# Editing a minibinder against acyl carrier protein

The target was acyl carrier protein from Sphingomonadales.

Target sequence: MSSDPQTGSVVETSATDTDATLRAILRDVLALDAAKVASFDADTGLFGYLPELDSMAVAGLLTEMEDRLDIIIDDDEVDGEMLETYGALLAFSEAKRGQ

Starting binder sequence: GPRRRLRIRIILLLLRDARGEPVLLLIYDVIVRSDGGPHNYFPDPAARIYPFDEETERRVREEARRRAEELARRLAQ

This is the structural model for those sequences.
């Protein structure tokens, strides 16, 4: 009976990599359960819907997104649409990474 | 690049209040990044809600910038 203490993982590229990273950012910034973040879909409400994502948390989220996704987010790019749903935030992140 | 960075964030979100009226939510922060961590926040509750109109938006943005620049100067010392 052999056992492998390390499960193999393959880091997917492109949109899937951004998706996984963004979920990790949200989990860490908002101190959310991994299962909760894993359940997010494109229509999951964020700002105004998640009590953990308050106005102060928005600043932390943007900073972690810049750091972990290696993007630059200008203040005038941030609006309510971008922060409304997980799908919108992911789409913004993907667009910025493609620049 | 620099080992320590100061960044000022001034964000105005157009939202609707419980009555459906348009309001502006101000979020401002001064971010200090260092080699020992990804960032620092100074918990100044600058997030405020204002009536939406062009004059109020301009005034709030200017005041927030002034306050954030003052804080940034203090942190650079």
């Amino acid at each position: 009976m052999s056992s492998d203490p390390q499960t193999g993982s393959v880091v997917e590229t492109s949109a899937t990599d951004t998706d996984a990273t963004l979920r990790a950012i949200l989990r860490d910034v908002l101190a959310l359960d991994a299962a909760k973040v894993a359940s997010f879909d494109a229509d999951t409400g964020l700002f105004g819907y998640l009590p953990e994502l308050d106005s102060m948390a928005v600043a932390g989220l943007l900073t972690e997104m810049e750091d972990r996704l290696d993007i630059i987010i200008d203040d005038d790019e941030v609006d309510g649409e971008m922060l409304e749903t997980y799908g919108a935030l992911l789409a913004f992140s993907e667009a910025k990474r493609g620049q | 690049g620099p080992r320590r960075r100061l960044r000022i964030r001034i964000i105005l979100l157009l939202l609707r209040d419980a009555r459906g009226e348009p309001v502006l939510l101000l979020i401002y922060d001064v971010i200090v990044r260092s080699d020992g961590g990804p960032h620092n926040y100074f918990p100044d509750p600058a997030a405020r809600i204002y009536p939406f109109d062009e004059e109020t938006e301009r005034r709030v943005r200017e005041e927030a910038r002034r306050r954030a620049e003052e804080l940034a100067r203090r942190l650079a010392q």

All structures, and all judgments of whether an edit strengthened, weakened or preserved binding, came from computation rather than measurement.

## The first strand

The first mutant changed L to M at position 13 of the binder, and predicted affinity decreased. On the first strand, L13 had rested against the target's V78 and D79. Methionine kept D79, gave up V78 and reached F47 and L83, while the binder's I31 gained contact with the target's T63. The wider reach did not pay, perhaps because a flexible methionine costs more to hold in place than a branched leucine. The starting design remained the running best.

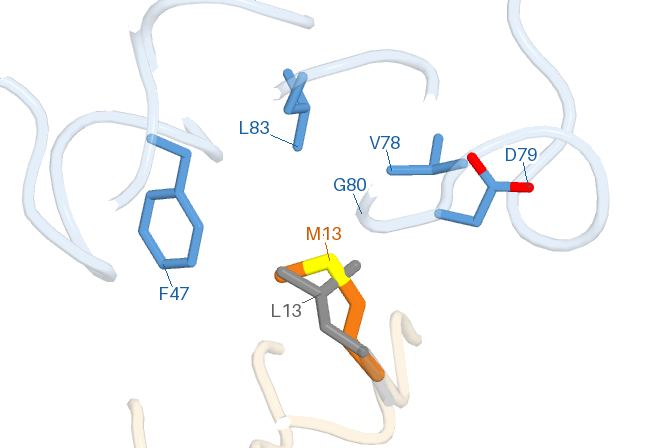
L to M at position 13, with the old side chain in gray, the new one in orange and the target's F47, V78, D79, G80 and L83 in blue. In every panel, a dashed line is a polar contact in that particular model; only those that persist from model to model count as bonds in the text.

The next mutant combined R to K at position 7 with L to Y at position 13. Predicted binding was greatly reduced. The binder's R7 had formed a salt bridge with the target's E66 and a hydrogen bond to the backbone of its I73, but the mutant could not be placed reliably on the target. Lysine keeps the charge without arginine's broad hydrogen-bonding group, and tyrosine is bulkier than leucine, so either edit could have been responsible. Neither was kept.

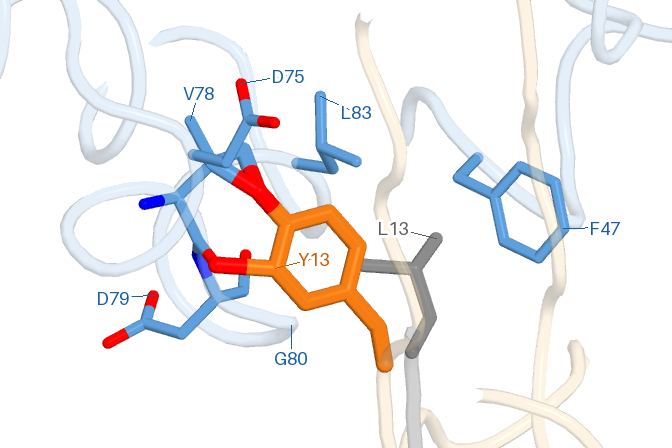
L to Y at position 13, near the target's F47, V78, D79 and L83.

With R to W at position 9, predicted affinity increased. The binder's R9 had touched the target's L62, formed salt bridges with E66 and D75, and donated a hydrogen bond to the I73 backbone. Tryptophan instead lay against A59, L62, E66 and I73 and hydrogen-bonded to T63. The binder shifted: its R7 gained a salt bridge with the target's D75, its D29 met the target's A59, and its I11 lost contact with D75. The broad ring may have helped by covering more of the target's helix while R7 took over the pairing with D75. This mutant became the running best.

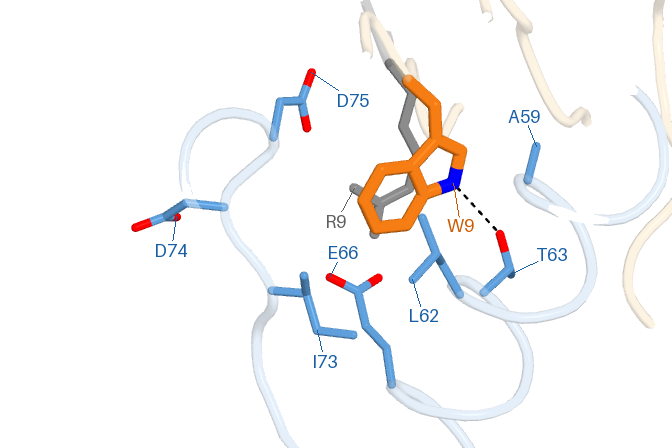
R to W at position 9, among the target's A59, L62, T63, E66, I73 and D75.

## The second strand and the loops

Two edits on the second strand, L to Y at position 25 and R to Y at position 33, together reduced predicted binding sharply. In the running best, the binder's L25 sat against the target's F47, and its R33 formed a salt bridge with the target's D67. No dependable arrangement of the complex emerged for the mutant. Crowding near F47 and loss of the charge pair were both possible causes, which this mutant could not separate. Both edits were dropped.

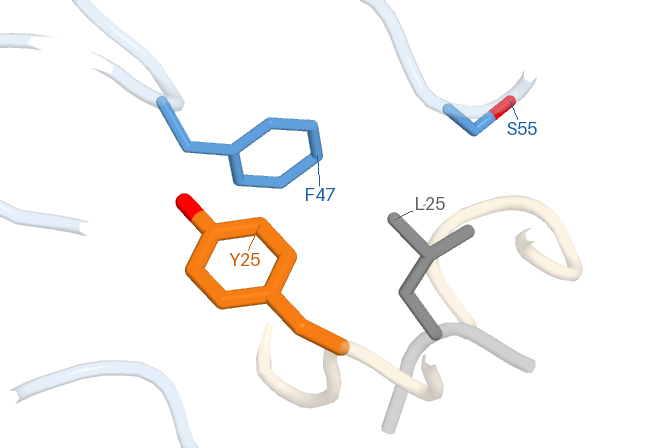
L to Y at position 25, with the mutant laid onto the earlier design's pose beside the target's F47 and S55.

Changing A to S at position 47 left predicted binding essentially unchanged. This binder loop residue only grazed the target's S55, whether as alanine or as serine. The added hydroxyl apparently found no useful partner at the fringe of the interface, and the running best kept its alanine.

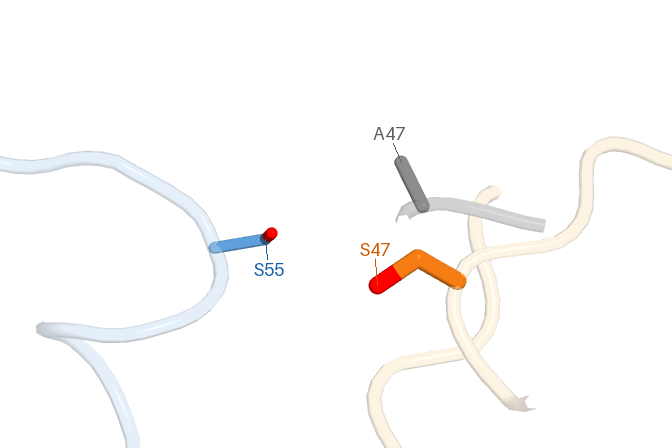
A to S at position 47, next to the target's S55.

A mutant carrying I to Y at position 31 and R to N at position 61 showed a large decrease in predicted affinity. The binder's I31, on the second strand, had leaned on the target's A59, and its R61, on the helix, had formed a salt bridge with the target's D76. The mutant's placement was too uncertain for new contacts to be read. Tyrosine may have been too large for the space beside A59, and a short, neutral asparagine could not have kept the salt bridge, but the share of each was unknown. The running best stood.

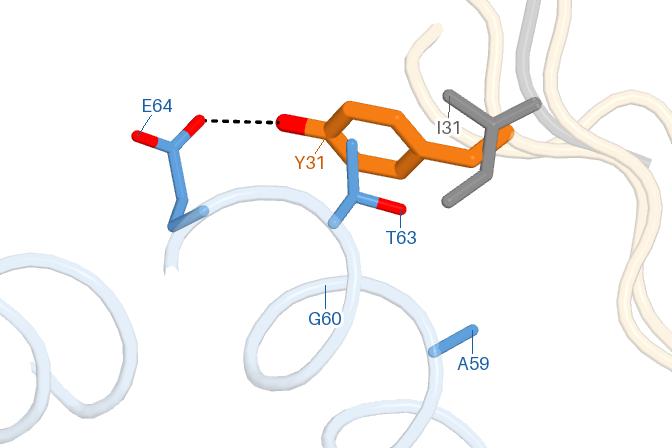
I to Y at position 31, with the target's A59, G60, T63 and E64.

When R to P at position 3 was paired with D to S at position 29, predicted binding was improved. Position 3, in a binder loop, made no lasting contact with the target before or after. On the second strand, D29 had pressed against the target's A59, which the smaller serine only brushed. Removing a negative charge from beside a nonpolar residue on an acidic target could have helped, as could stiffening the loop with proline, although neither edit was tested alone. Both were carried forward with W9 in the new running best.

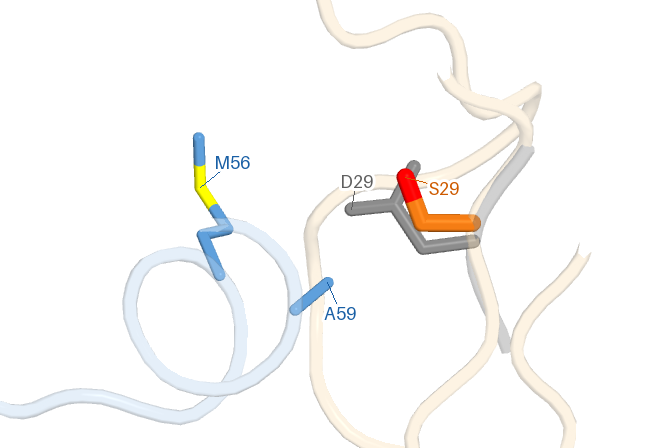
D to S at position 29, near the target's M56 and A59.

## The first strand beside the target's E66 and D75

Predicted affinity decreased after the edit of I to A at position 10. The binder's I10 had hydrogen-bonded to the target's D75 through its backbone, and alanine retained that bond, so the contacts did not explain the loss. One possibility was that isoleucine, whose β-branched side chain favors an extended backbone, had helped to hold the strand in shape. The edit was not kept.

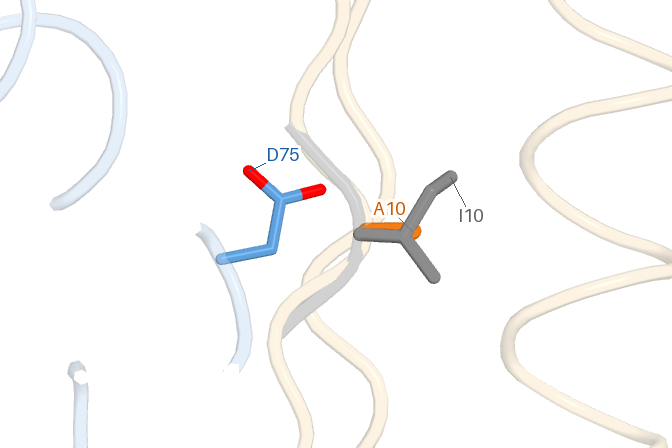
I to A at position 10, beside the target's D75.

The single edit of R to I at position 7 greatly reduced predicted binding. In the running best, R7 formed salt bridges with the target's E66 and D75 and a hydrogen bond to the backbone of its I73. An isoleucine side chain can do none of these things, and the mutant had no well-defined position on the target. Because nothing else had been edited, the result suggested that these polar interactions anchored the binder. R7 was retained.

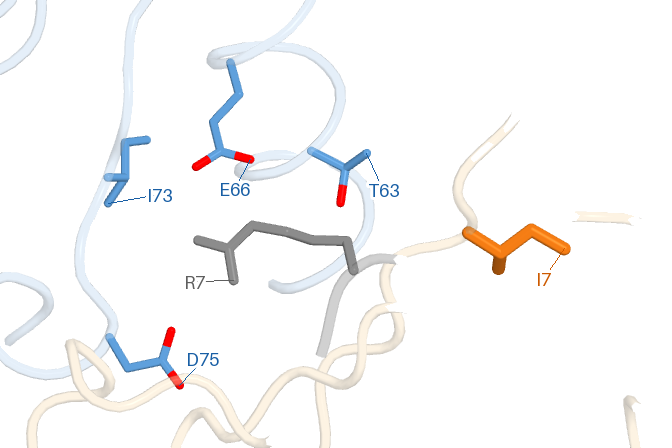
R to I at position 7, with the mutant laid onto the earlier design's pose near the target's T63, E66, I73 and D75.

Another mutant joined R to M at position 7 with A to Q at position 47, and predicted affinity decreased steeply. Methionine touched the target's T63 in place of arginine's bonds to E66, D75 and I73. The binder's Q47 hydrogen-bonded to the target's S55, where A47 had by then made no consistent contact. The binder also moved, and its I31 came away from T63. Given the isoleucine result, the loss of R7 was the likelier cause, though a cost from glutamine could not be excluded. Both edits were discarded.

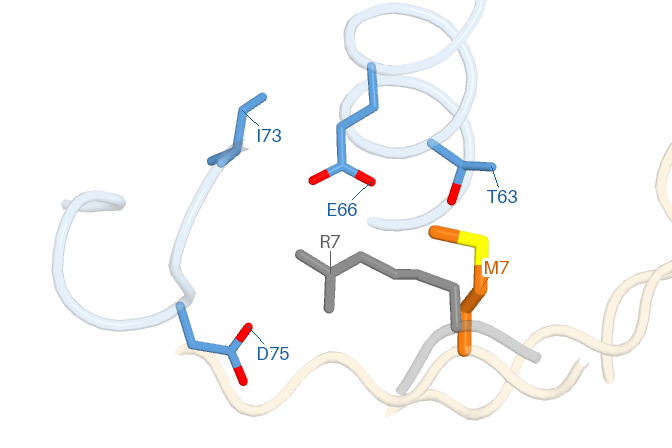
R to M at position 7, with the target's T63, E66, I73 and D75.

A large reduction in predicted binding followed the edit of I to P at position 8. Both residues made only glancing contact with the target's D75, and the differences lay elsewhere. The binder's I31 lost the target's A59 and T63, and its R33 lost the salt bridge to the target's D67, which paired with the binder's R4 instead. Proline lacks a backbone amide hydrogen and fits poorly within a sheet, so it probably distorted the first strand and disturbed the second. The running best kept I8.

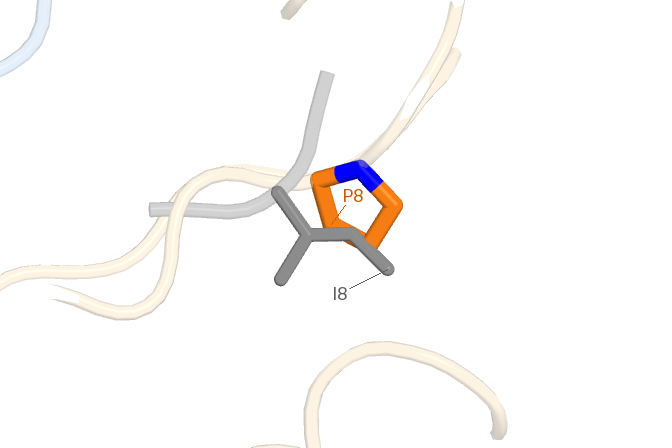
I to P at position 8, with no target residue close enough to be drawn.

The mutant with I to F at position 10 had decreased predicted affinity. The backbone hydrogen bond to the target's D75 survived, but the binder's I31 lost contact with the target's T63. Since a larger side chain had now fared poorly, as a smaller one had, hydrophobic bulk alone did not seem to be what this position needed. The edit was set aside.

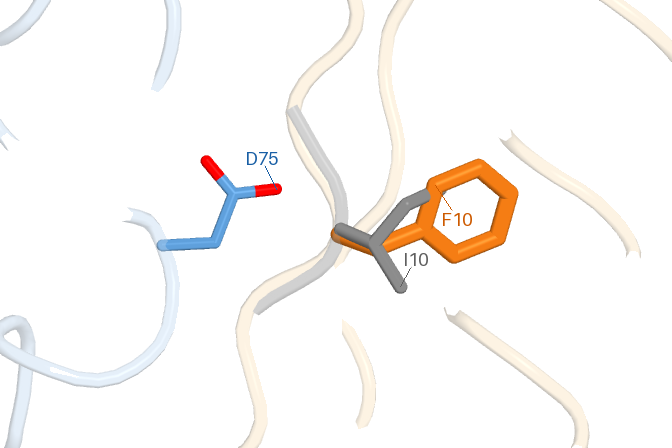
I to F at position 10, next to the target's D75.

Exchanging I for its isomer, in the edit of I to L at position 10, also reduced predicted binding. Again the backbone bond to the target's D75 persisted, and again the binder's I31 parted from the target's T63. Leucine matches isoleucine in size but branches farther from the backbone. Alanine, phenylalanine and leucine all lack β-branching, which supported the inference that I10 mattered for the shape of the strand. It stayed in the running best.

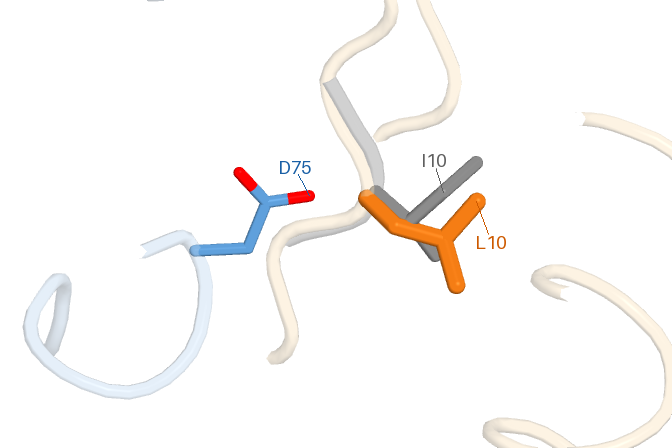
I to L at position 10, shown with the target's D75.

## The sheet against the target's helix

With R to Y at position 33 alone, predicted binding was about the same. The salt bridge to the target's D67 gave way to a hydrogen bond, and the ring settled against both D67 and T63. The binder's F42 and A46 gained contact with the target's A59 and M56, respectively, while its I31 lost A59 and T63. These gains and losses appeared to balance, and the edit was not adopted. The result pointed to position 25 as the likelier problem in the earlier double tyrosine mutant, although the running best had changed in between.

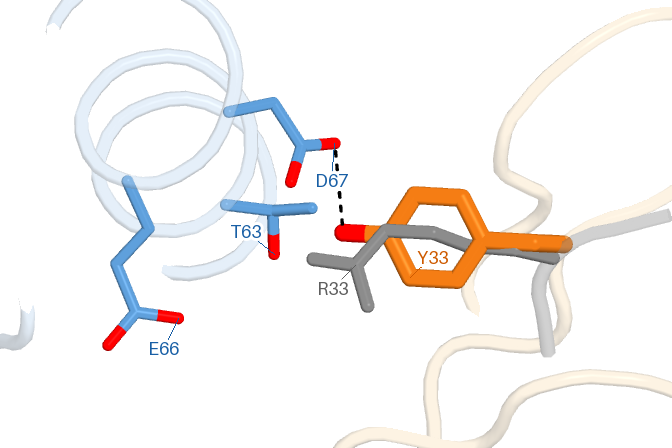
R to Y at position 33, near the target's T63, E66 and D67.

The next mutant changed W to R at position 9, restoring the starting residue, and predicted affinity increased greatly. Tryptophan had covered the target's A59, L62, E66 and I73 and hydrogen-bonded to T63. Arginine lay along L62 and D75, formed salt bridges with E66 and D75, and regained the hydrogen bond to the I73 backbone. The binder's L15, L25 and P38 picked up the target's F47, S55 and T63, respectively, while its R7 released D75 and its I31 left A59.

Tryptophan had earlier outperformed arginine here, and the two comparisons differed only in the binder's P3 and S29. The preference therefore seemed to depend on that background; perhaps removing D29 let the sheet sit in a way that suited arginine. This mutant became the running best.

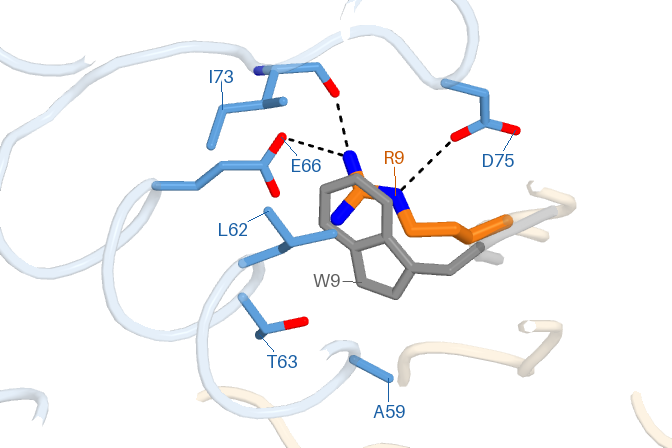
W to R at position 9, among the target's A59, L62, T63, E66, I73 and D75.

Combining S to F at position 29 with N to Q at position 40 strongly reduced predicted binding. Phenylalanine made fuller contact with the target's A59 than serine had. On the third strand, N40 had touched A59 and hydrogen-bonded to the target's T63, whereas the longer glutamine held no stable contact. The binder's I11, Y41 and P43 gained the target's L62, A59 and M56, respectively, but its L25 lost S55 and its P38 lost T63 and D67. Either bulk at position 29 or the missing hydrogen bond could have unseated the sheet, and neither edit was kept.

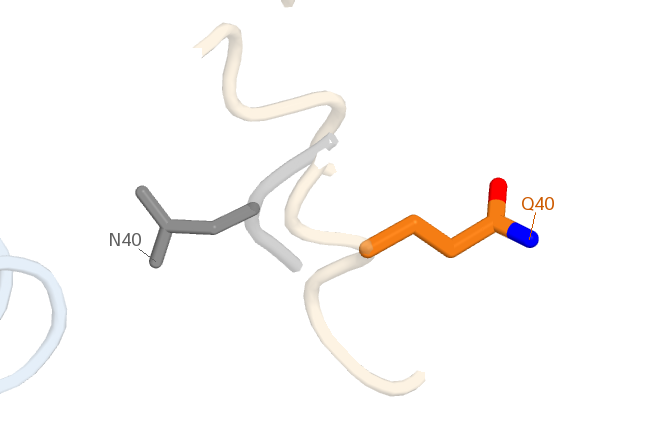
N to Q at position 40, with the old binder laid onto the new pose and no target residue close enough to be drawn.

The edit of P to D at position 38 made no appreciable difference to predicted affinity. On the third strand, proline had rested on the target's T63 and D67. Aspartate kept T63 but brought its negative charge close to the target's E66. Elsewhere, the binder's L13 gained the target's G80, and its L25 lost the target's S55. Any repulsion was apparently mild or offset, and the running best kept its proline.

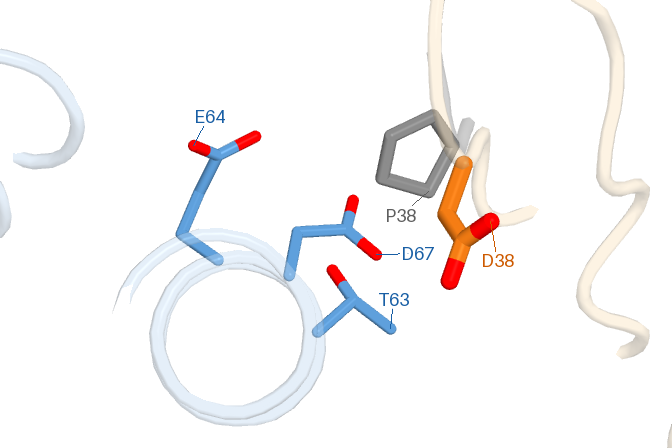
P to D at position 38, with the target's T63, E64 and D67.

## The whole interface

The best design overall was the mutant in which R9 had been restored. It differed from the start only by R to P at position 3 and D to S at position 29, yet its predicted binding was greatly improved, and its interface was modelled with confidence.

Final binder sequence: GPPRRLRIRIILLLLRDARGEPVLLLIYSVIVRSDGGPHNYFPDPAARIYPFDEETERRVREEARRRAEELARRLAQ

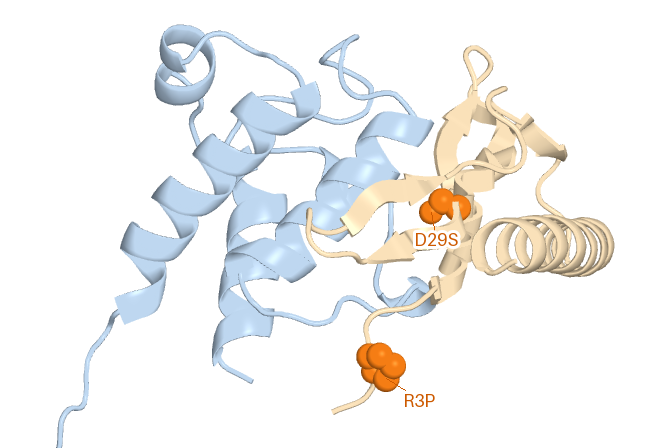
The whole final complex, with the target in pale blue, the binder in pale orange and the side chains that differ from the start as orange spheres.

The predictions favored a binder that met the target's acidic surface with arginines at positions 7 and 9. Both paired with the target's E66 and hydrogen-bonded to its I73 backbone, and R9 also paired with its D75. Tryptophan at position 9 was preferred only before P3 and S29 were present. The binder's I10 added a backbone hydrogen bond to D75 and outperformed every replacement tried.

Beside this polar patch, the binder's aliphatic I11, L13, L15, L25 and I27 covered a surface that included the target's F47, S55, V58, V78 and L83. Along the target's helix, the favored design had a small, neutral S29, with N40 bonded to the target's T63 and F42 lying against its M56 and A59. Binder positions 33, 38 and 47 were more forgiving, accepting tyrosine, aspartate and serine, respectively.

The predictions argued against replacing R7, putting proline at position 8, or giving up I10 or L13. They also counseled caution with aromatic side chains at positions 25, 29 and 31, although each of those was tested only alongside another edit.